# Editing a nanobody against a Bacteroidota/Chlorobiota toxin

The target is a toxin from the Bacteroidota/Chlorobiota group, possibly a single domain of it.

Target sequence: MTYKFDVEKFLIDFKHKLKIFDIIFTDRDKNRNALLELGITPQQRLEYIKSLEVENYSSGPHKDTNDTNMPDYWVYGKEINSKEVYIKINFGTMNNPVICMSFHIAEYNLDYPLKGKKE

Starting nanobody, numbered sequentially along the chain: EVQLAESGGGLVEPGGSLRLSCAASGRTGSIFMMGWGRQAPGKQRELVATIFYSGTTDYVDSVKGRFTISRDNAKNTVYLQMNSLKPEDTAVYYCNAMAVDSDGYLSESWGQGTQVTVSS

Here is the predicted structure of the unmutated complex.
């Protein structure tokens, strides 16, 4: 069970590490194509990642079963230009950047279990 | 604006243990990461263990399972417990802190260092 303060702690530490060691993006077709589909620049993508908050949390932490040396990853969603965007991030390894593993238009609606109100 | 004071270094036999301490003072409220770096003779200083604001820790591979960084919430103090020490761990160990300064920029502070010597 993932509590609100666990998500808050991860995001705070992630954003601080991002300031020190920067971020890298996995070079996958979906991630590259997402910038074109959304009409945003790589710098705008970075600003959206920096703007993630607890209400954007969707799921995690998850073990990376494809690379056991990598830390757990977390899934977030954010509305960008009227599209729901799937964002998957991890903390990266010691002395290396944080990692955005996925940034693309969501194929299915995401859940937001920590979103606190209905408008 | 952050001052760091290390202690706990010394001479120890291989397989032994030491615990380093680092007390932070001054403008400590903006510290978001503390850690330990080390510099062996003829080598560059390397960060080997870090602890972030919310308690996330990380280590370089060469010390994983042997070193443990921890924080005393009440004292602005971090510790490095070093077990199963090897001759290659011989270095000056420096406390490190990362903070946001009064102008909003990243600020890095280092202590004066404490010698750790592992020899038979």
């Amino acid at each position: 069970m993932t509590y609100k303060f666990d998500v808050e702690k991860f995001l705070i530490d992630f954003k601080h590490k991002l300031k020190i060691f920067d971020i890298i993006f996995t070079d996958r077709d979906k991630n590259r194509n997402a910038l074109l589909e959304l009409g945003i620049t790589p710098q705008q993508r970075l600003e959206y990642i920096k703007s993630l908050e607890v209400e954007n949390y969707s799921s995690g932490p998850h073990k990376d079963t494809n690379d056991t040396n990598m830390p757990d990853y977390w899934v977030y969603g954010k509305e960008i230009n009227s599209k729901e965007v799937y964002i998957k991030i991890n903390f990266g390894t010691m002395n290396n950047p944080v990692i955005c593993m996925s940034f693309h238009i969501a194929e299915y609606n995401l859940d937001y279990p920590l979103k606190g109100k209905k408008e | 604006e952050v001052q760091l004071a290390e202690s706990g270094g010394g001479l120890v036999e291989p397989g032994g243990s030491l615990r380093l301490s680092c007390a932070a003072s001054g403008r400590t409220g903006s510290i978001f990461m503390m850690g330990w770096g080390r510099q062996a003779p003829g080598k560059q200083r390397e960060l080997v263990a870090t602890i972030f604001y919310s308690g996330t820790t990380d280590y370089v591979d060469s010390v994983k399972g042997r070193f443990t960084i921890s924080r005393d919430n009440a004292k602005n103090t971090v510790y490095l417990q070093m077990n199963s020490l090897k001759p290659e761990d011989t270095a000056v160990y420096y406390c490190n802190a990362m903070a946001v300064d009064s102008d909003g920029y990243l600020s890095e502070s280092w202590g004066q260092g404490t010698q750790v010597t592992v020899s038979s």

All structures and effects described here are computed, not measured by experiment.

## CDR1 and CDR2

In the starting design, our template, binder Tyr53 rests on target Ile12, while binder Thr56 hydrogen-bonds to target Asp13 and touches target Phe91. What does Y53N/T56Y do?

Result: It is predicted to impair binding severely, and no reliable pose emerges. Tyrosine may be too large for position 56.

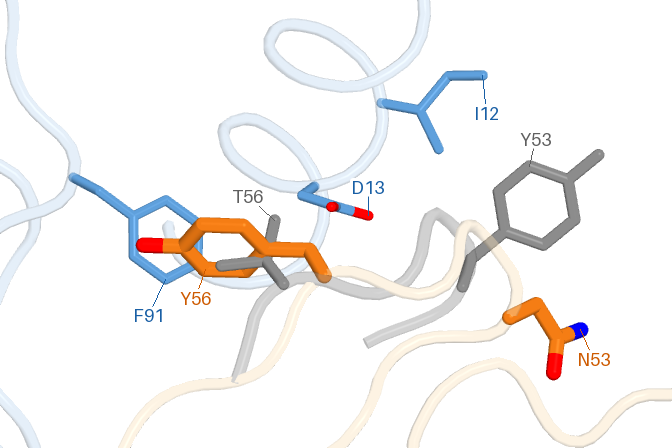
Y53N/T56Y near target Ile12, Asp13 and Phe91, with old side chains gray, new ones orange and target residues blue. Each close-up shows one of several predicted models, with close polar atoms joined by dashes; the text goes by what most predictions agree on, which may be fewer bonds.

Binder Phe32 lies against His16 and Ile20 on a target helix, and binder Tyr59 only grazes Met94 in a target loop. How does F32H/Y59A fare?

Result: Expect a much weaker binder, with no dependable placement. Polar histidine may be a poor partner for the target's isoleucine.

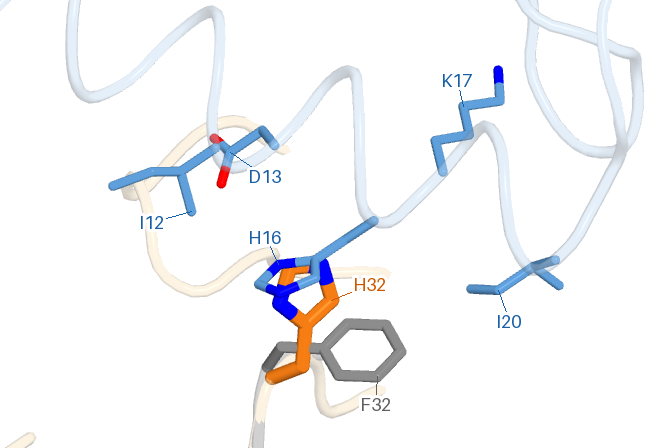
F32H overlaid on the template's pose, near target His16 and Ile20.

Binder Asp58 touches target Met94 and hydrogen-bonds to its backbone. What if it and Tyr53, the neighbor of target Ile12, change in Y53F/D58Y?

Result: Predicted binding falls sharply and the pose is uncertain. Phenylalanine is the conservative edit, so suspicion falls on losing the aspartate's hydrogen bond.

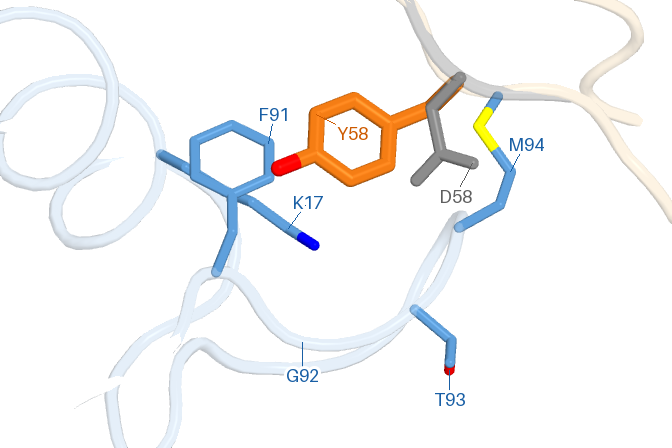
D58Y overlaid on the template's pose, near target Lys17, Phe91 and Met94.

Binder Phe52 contacts target Asp13, Lys17 and Phe91, and binder Gly55 skims that same aspartate. Does F52I/G55K suit this spot?

Result: This mutant is expected to be a far weaker binder and cannot be placed reliably. Isoleucine may not fill the ring's space, or the CDR2 turn may need glycine's flexibility.

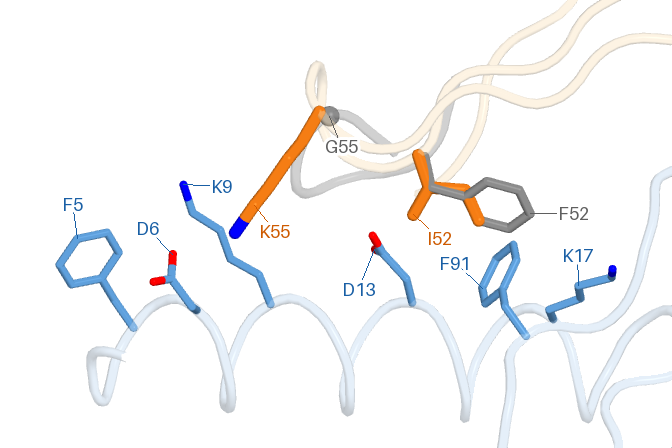
F52I/G55K overlaid on the template's pose, near target Lys9, Asp13, Lys17 and Phe91.

Binder Ser54 touches target Lys9 and bonds through its backbone to target Asp13, also the partner of binder Thr56. What follows from S54V/T56D?

Result: A large loss of binding is predicted, without a trustworthy pose. A negative charge at position 56 would probably repel the target's aspartate.

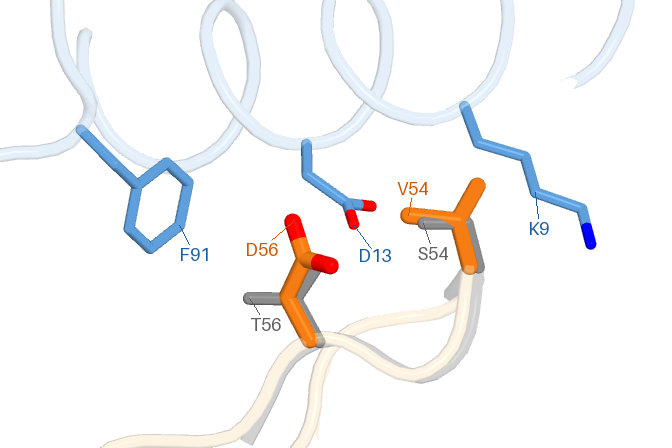
S54V/T56D overlaid on the template's pose, near target Lys9, Asp13 and Phe91.

Y53E/Y59W replaces the binder tyrosines resting on target Ile12 and grazing target Met94. How does it compare?

Result: It is predicted to impair binding, though less than the preceding mutants. Its pose is also unsettled, so contacts cannot explain the difference.

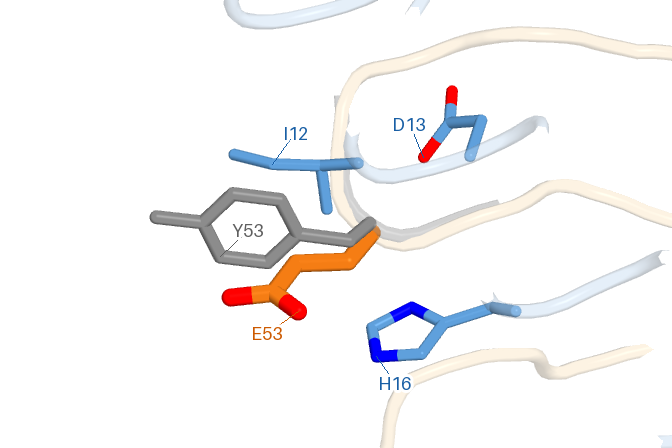
Y53E near target Ile12, Asp13 and His16.

What about F32P/D58N, which changes the binder's ring on target His16 and Ile20 and its hydrogen-bond partner for target Met94?

Result: The mutant should bind far more weakly, according to a prediction that finds no firm pose. Proline offers less surface and may distort CDR1.

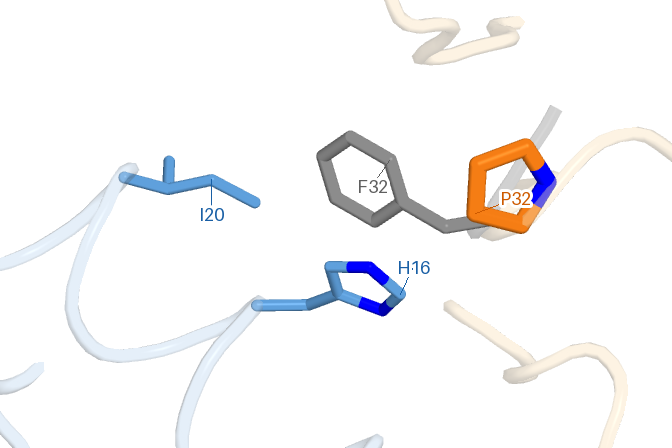
F32P overlaid on the template's pose, near target His16 and Ile20.

Binder Phe32 and Met33 both lean on target Ile20. What happens with F32W/M33L?

Result: Modelled binding is badly impaired and the placement is doubtful. Both residues remain hydrophobic, which suggests that size or shape matters here too.

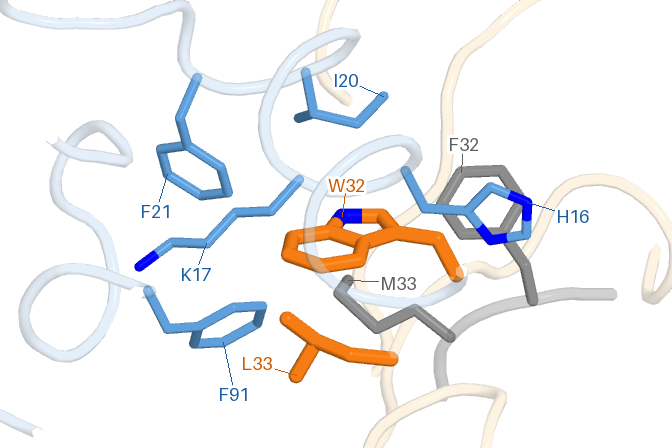
F32W/M33L near target His16, Lys17, Ile20 and Phe21.

Binder Gly55 and Tyr59 only brush target Asp13 and Met94, respectively. What is the effect of G55R/Y59H?

Result: A much weaker binder is expected, with no convincing pose. Such light contacts do not explain the loss, but these residues may support the shape of CDR2.

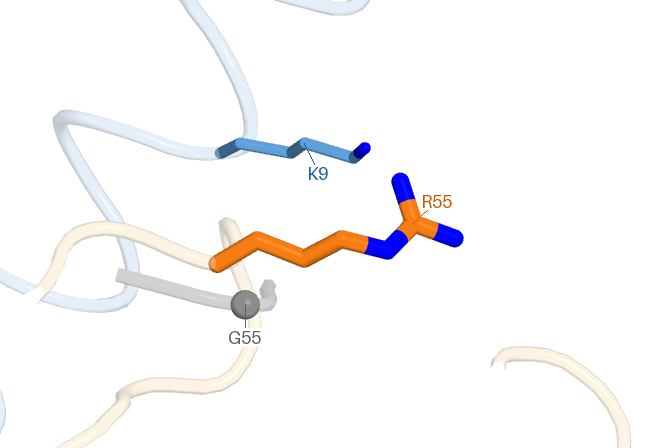
G55R near target Lys9.

D58N/Y59R alters two binder residues beside target Met94, the first bonded to its backbone and the second hardly in contact. How does it do?

Result: It is predicted to impair binding greatly, leaving the pose unresolved. The pair makes this stretch more positive, which may be unwelcome near target Lys17.

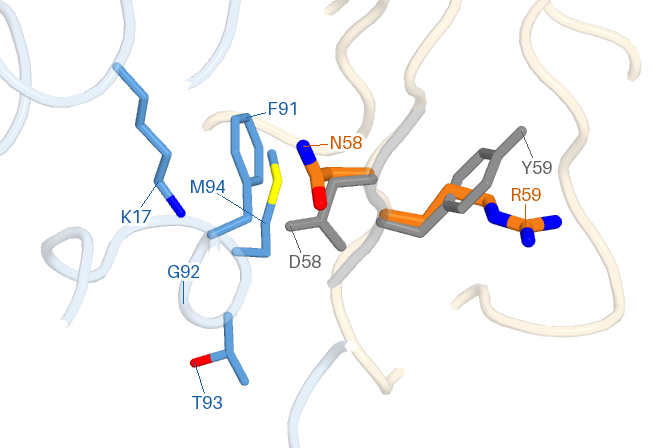
D58N/Y59R overlaid on the template's pose, near target Lys17, Phe91 and Met94.

Binder Phe52 meets target Asp13, Lys17 and Phe91, while binder Tyr53 covers target Ile12. What comes of F52H/Y53I?

Result: Predicted binding drops steeply, and no pose is secure. Histidine keeps a ring at position 52, but perhaps one too small and polar.

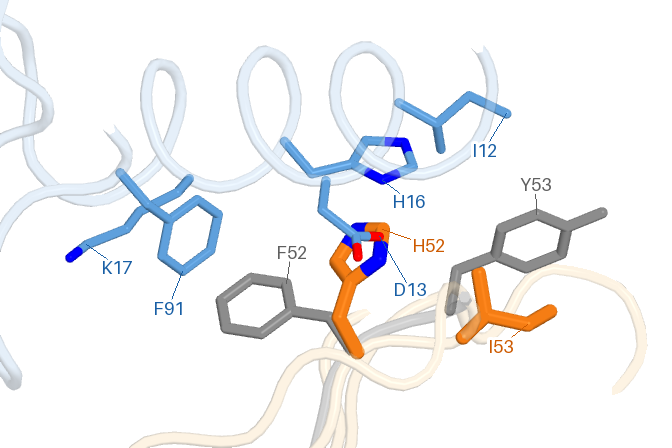
F52H/Y53I overlaid on the template's pose, near target Ile12, Asp13, Lys17 and Phe91.

Consider the same binder phenylalanine together with Asp58, the partner of target Met94. How does F52L/D58R fare?

Result: It is expected to be a far weaker binder, again without a credible placement. Leucine lacks the flat aromatic face, and arginine cannot accept a hydrogen bond as aspartate does. Either could be responsible.

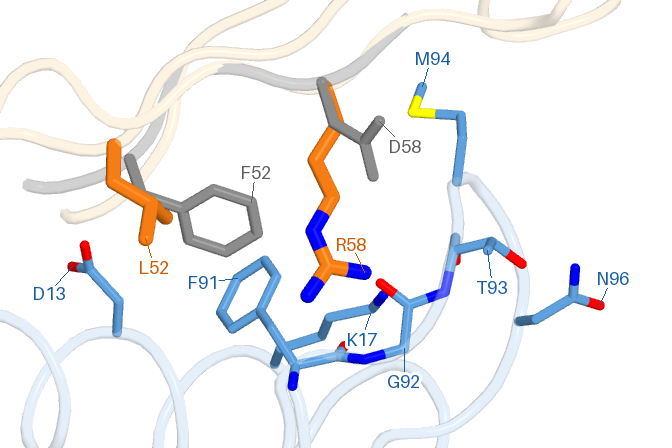
F52L/D58R overlaid on the template's pose, near target Lys17, Phe91 and Met94.

## The CDR2 turn and its neighbors

Binder Ser54 sits by target Lys9 and Asp13, while Val100 in CDR3 lightly touches target Lys19. What does S54K/V100P do?

Result: Binding is predicted to suffer heavily, and the pose is unreliable. The new lysine could crowd or repel target Lys9, and proline could bend CDR3.

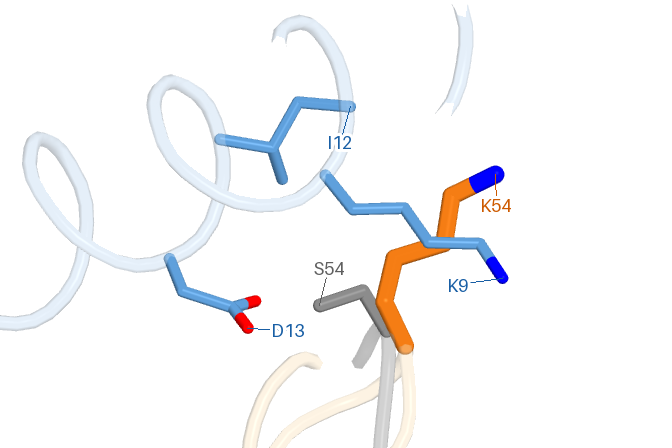
S54K overlaid on the template's pose, near target Lys9, Ile12 and Asp13.

F52Y/S54G changes the binder's ring against target Asp13, Lys17 and Phe91, and its serine beside target Lys9. What would you expect?

Result: It is predicted to improve binding greatly and becomes the template. Binder Tyr52 keeps the ring's contacts. Gly54 gives up target Lys9 but retains the backbone hydrogen bond to target Asp13, and binder Gly55 now bonds to that aspartate too. Glycine may let the turn settle around the carboxylate, which would fit the losses with valine and lysine at position 54, although neither edit was tested alone.

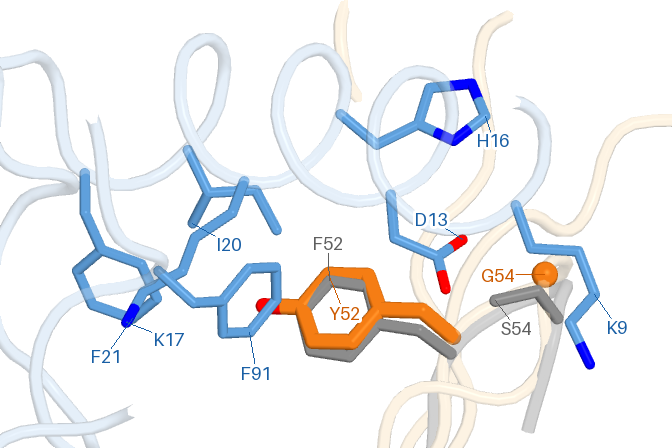
F52Y/S54G near target Lys9, Asp13, Lys17 and Phe91.

Binder Tyr53 now only grazes target Ile12 and Asp13. Binder Thr56 touches target Phe91 and bonds to Asp13 through both side chain and backbone. How does Y53S/T56I compare?

Result: Expect a stronger binder, which takes over as the template. Binder Ser53 makes only light contact with target Ile12, Asp13 and His16. Binder Ile56 loses the side-chain hydrogen bond, keeps the backbone one, and reaches target Phe10 as well as Phe91. Hydrophobic contact with these rings plausibly outweighs the lost bond, though the serine may contribute.

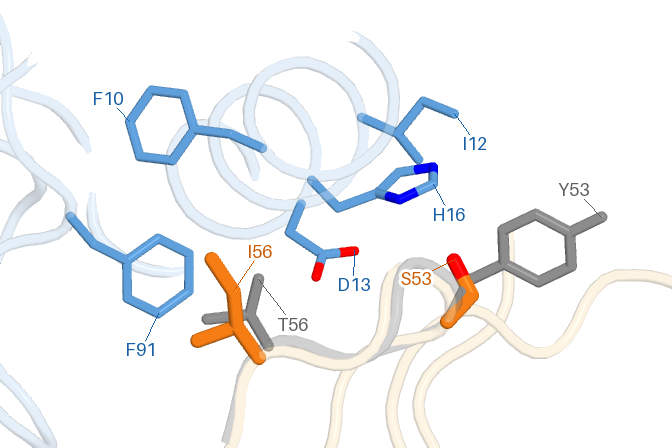
Y53S/T56I near target Phe10, Ile12, Asp13, His16 and Phe91.

Binder Thr50 rests on target Met94, and binder Ile56 on target Phe10, Asp13 and Phe91. What happens with T50L/I56N?

Result: The pair is predicted to impair binding severely, so the template stays. Binder Leu50 still touches target Met94. Binder Asn56 adds a hydrogen bond to target Asp13 but loses Phe10. Binder Asp58 trades its bond to the target's Met94 backbone for a salt bridge with target Lys17. The new polar contacts apparently do not repay what is lost, and the larger leucine may have shifted the fit against the target loop.

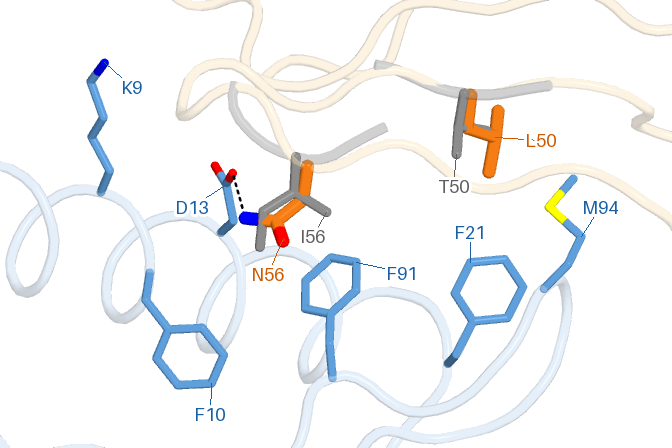
T50L/I56N near target Phe10, Asp13, Phe91 and Met94.

## Positions 32 and 52 along the target helix

Binder Phe32 lies on target His16 and Ile20, and binder Tyr52 on target Asp13, Lys17 and Phe91. What does F32Y/Y52F do?

Result: This mutant is expected to be a much weaker binder and is set aside. Both rings keep their partners, and Phe52 also reaches target His16, but binder Met98 loses target Ile20. The added hydroxyl at position 32 may disturb the fit around that isoleucine.

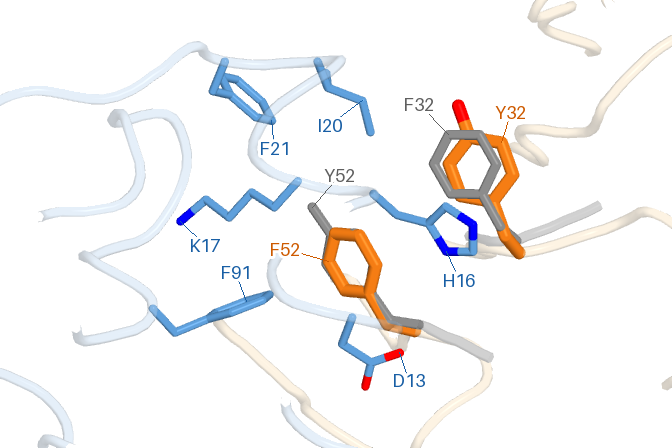
F32Y/Y52F near target Asp13, His16, Lys17, Ile20 and Phe91.

From the same template, with Phe32 on target His16 and Ile20 and Tyr52 on target Asp13, Lys17 and Phe91, how does F32L/Y52F fare?

Result: It is predicted to improve binding, and both edits are kept. Leu32 and Phe52 retain those contacts. Binder Met33 regains target Ile20, and binder Ser53 now hydrogen-bonds to target His16 and, through its backbone, to Asp13. This mutant differs from the previous one only at position 32, so leucine is clearly preferred to tyrosine in the prediction. Its smaller nonpolar side chain probably lets neighboring residues approach the helix.

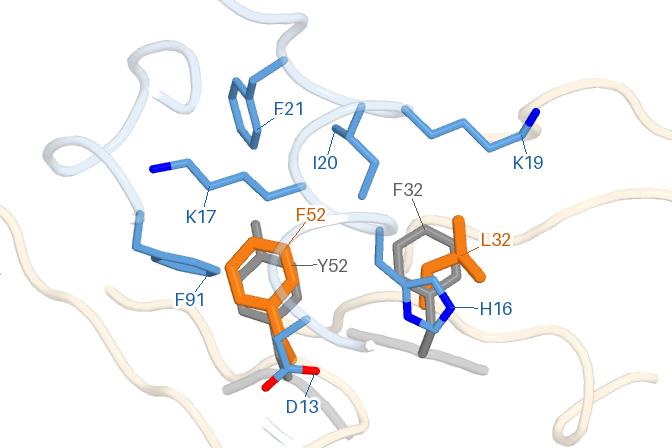
F32L/Y52F near target Asp13, His16, Lys17, Ile20 and Phe91.

## The whole interface

The best design overall carries F32L/Y53S/S54G/T56I, with position 52 back at phenylalanine. Its interface is modelled with confidence, and it is expected to be a far stronger binder than the start.

Final sequence: EVQLAESGGGLVEPGGSLRLSCAASGRTGSILMMGWGRQAPGKQRELVATIFSGGITDYVDSVKGRFTISRDNAKNTVYLQMNSLKPEDTAVYYCNAMAVDSDGYLSESWGQGTQVTVSS

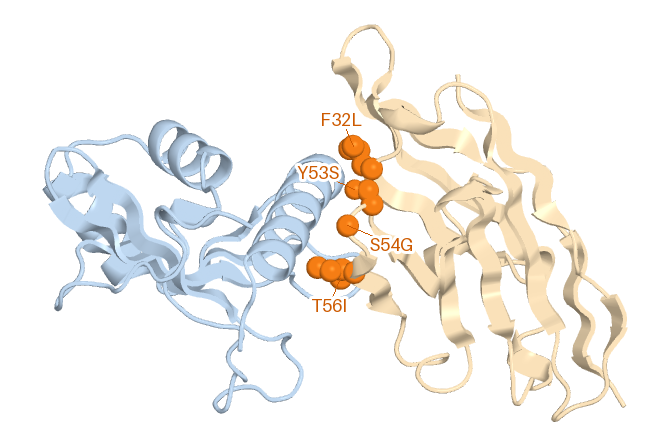
The final complex, with the target pale blue, the binder pale orange and side chains that differ from the start as orange spheres.

The predictions favor a compact CDR2 turn that presents its backbone to target Asp13. In the binder, that means serine at 53, which also bonds to target His16, and glycines at 54 and 55. They also favor isoleucine at 56 against target Phe10 and Phe91, and phenylalanine or tyrosine at 52 against target Lys17 and Phe91.

Target Ile20 is best met, in these models, by nonpolar binder residues: Leu32, Met33, Met98 and Leu106. Binder Val100 and Leu106 cover target Lys19. At the target loop, binder Thr50 and Asp58 hold Met94, while the backbone of binder Leu47 bonds to target Asn95.

The predictions argue against larger or polar rings and proline at binder position 32, aliphatic residues or histidine at 52, and bulky or positive side chains at 54 and 55. They also disfavor tyrosine, aspartate or asparagine at 56, and replacing Asp58 or Tyr59. Because every edit came in a pair, these are leanings rather than rules for single positions.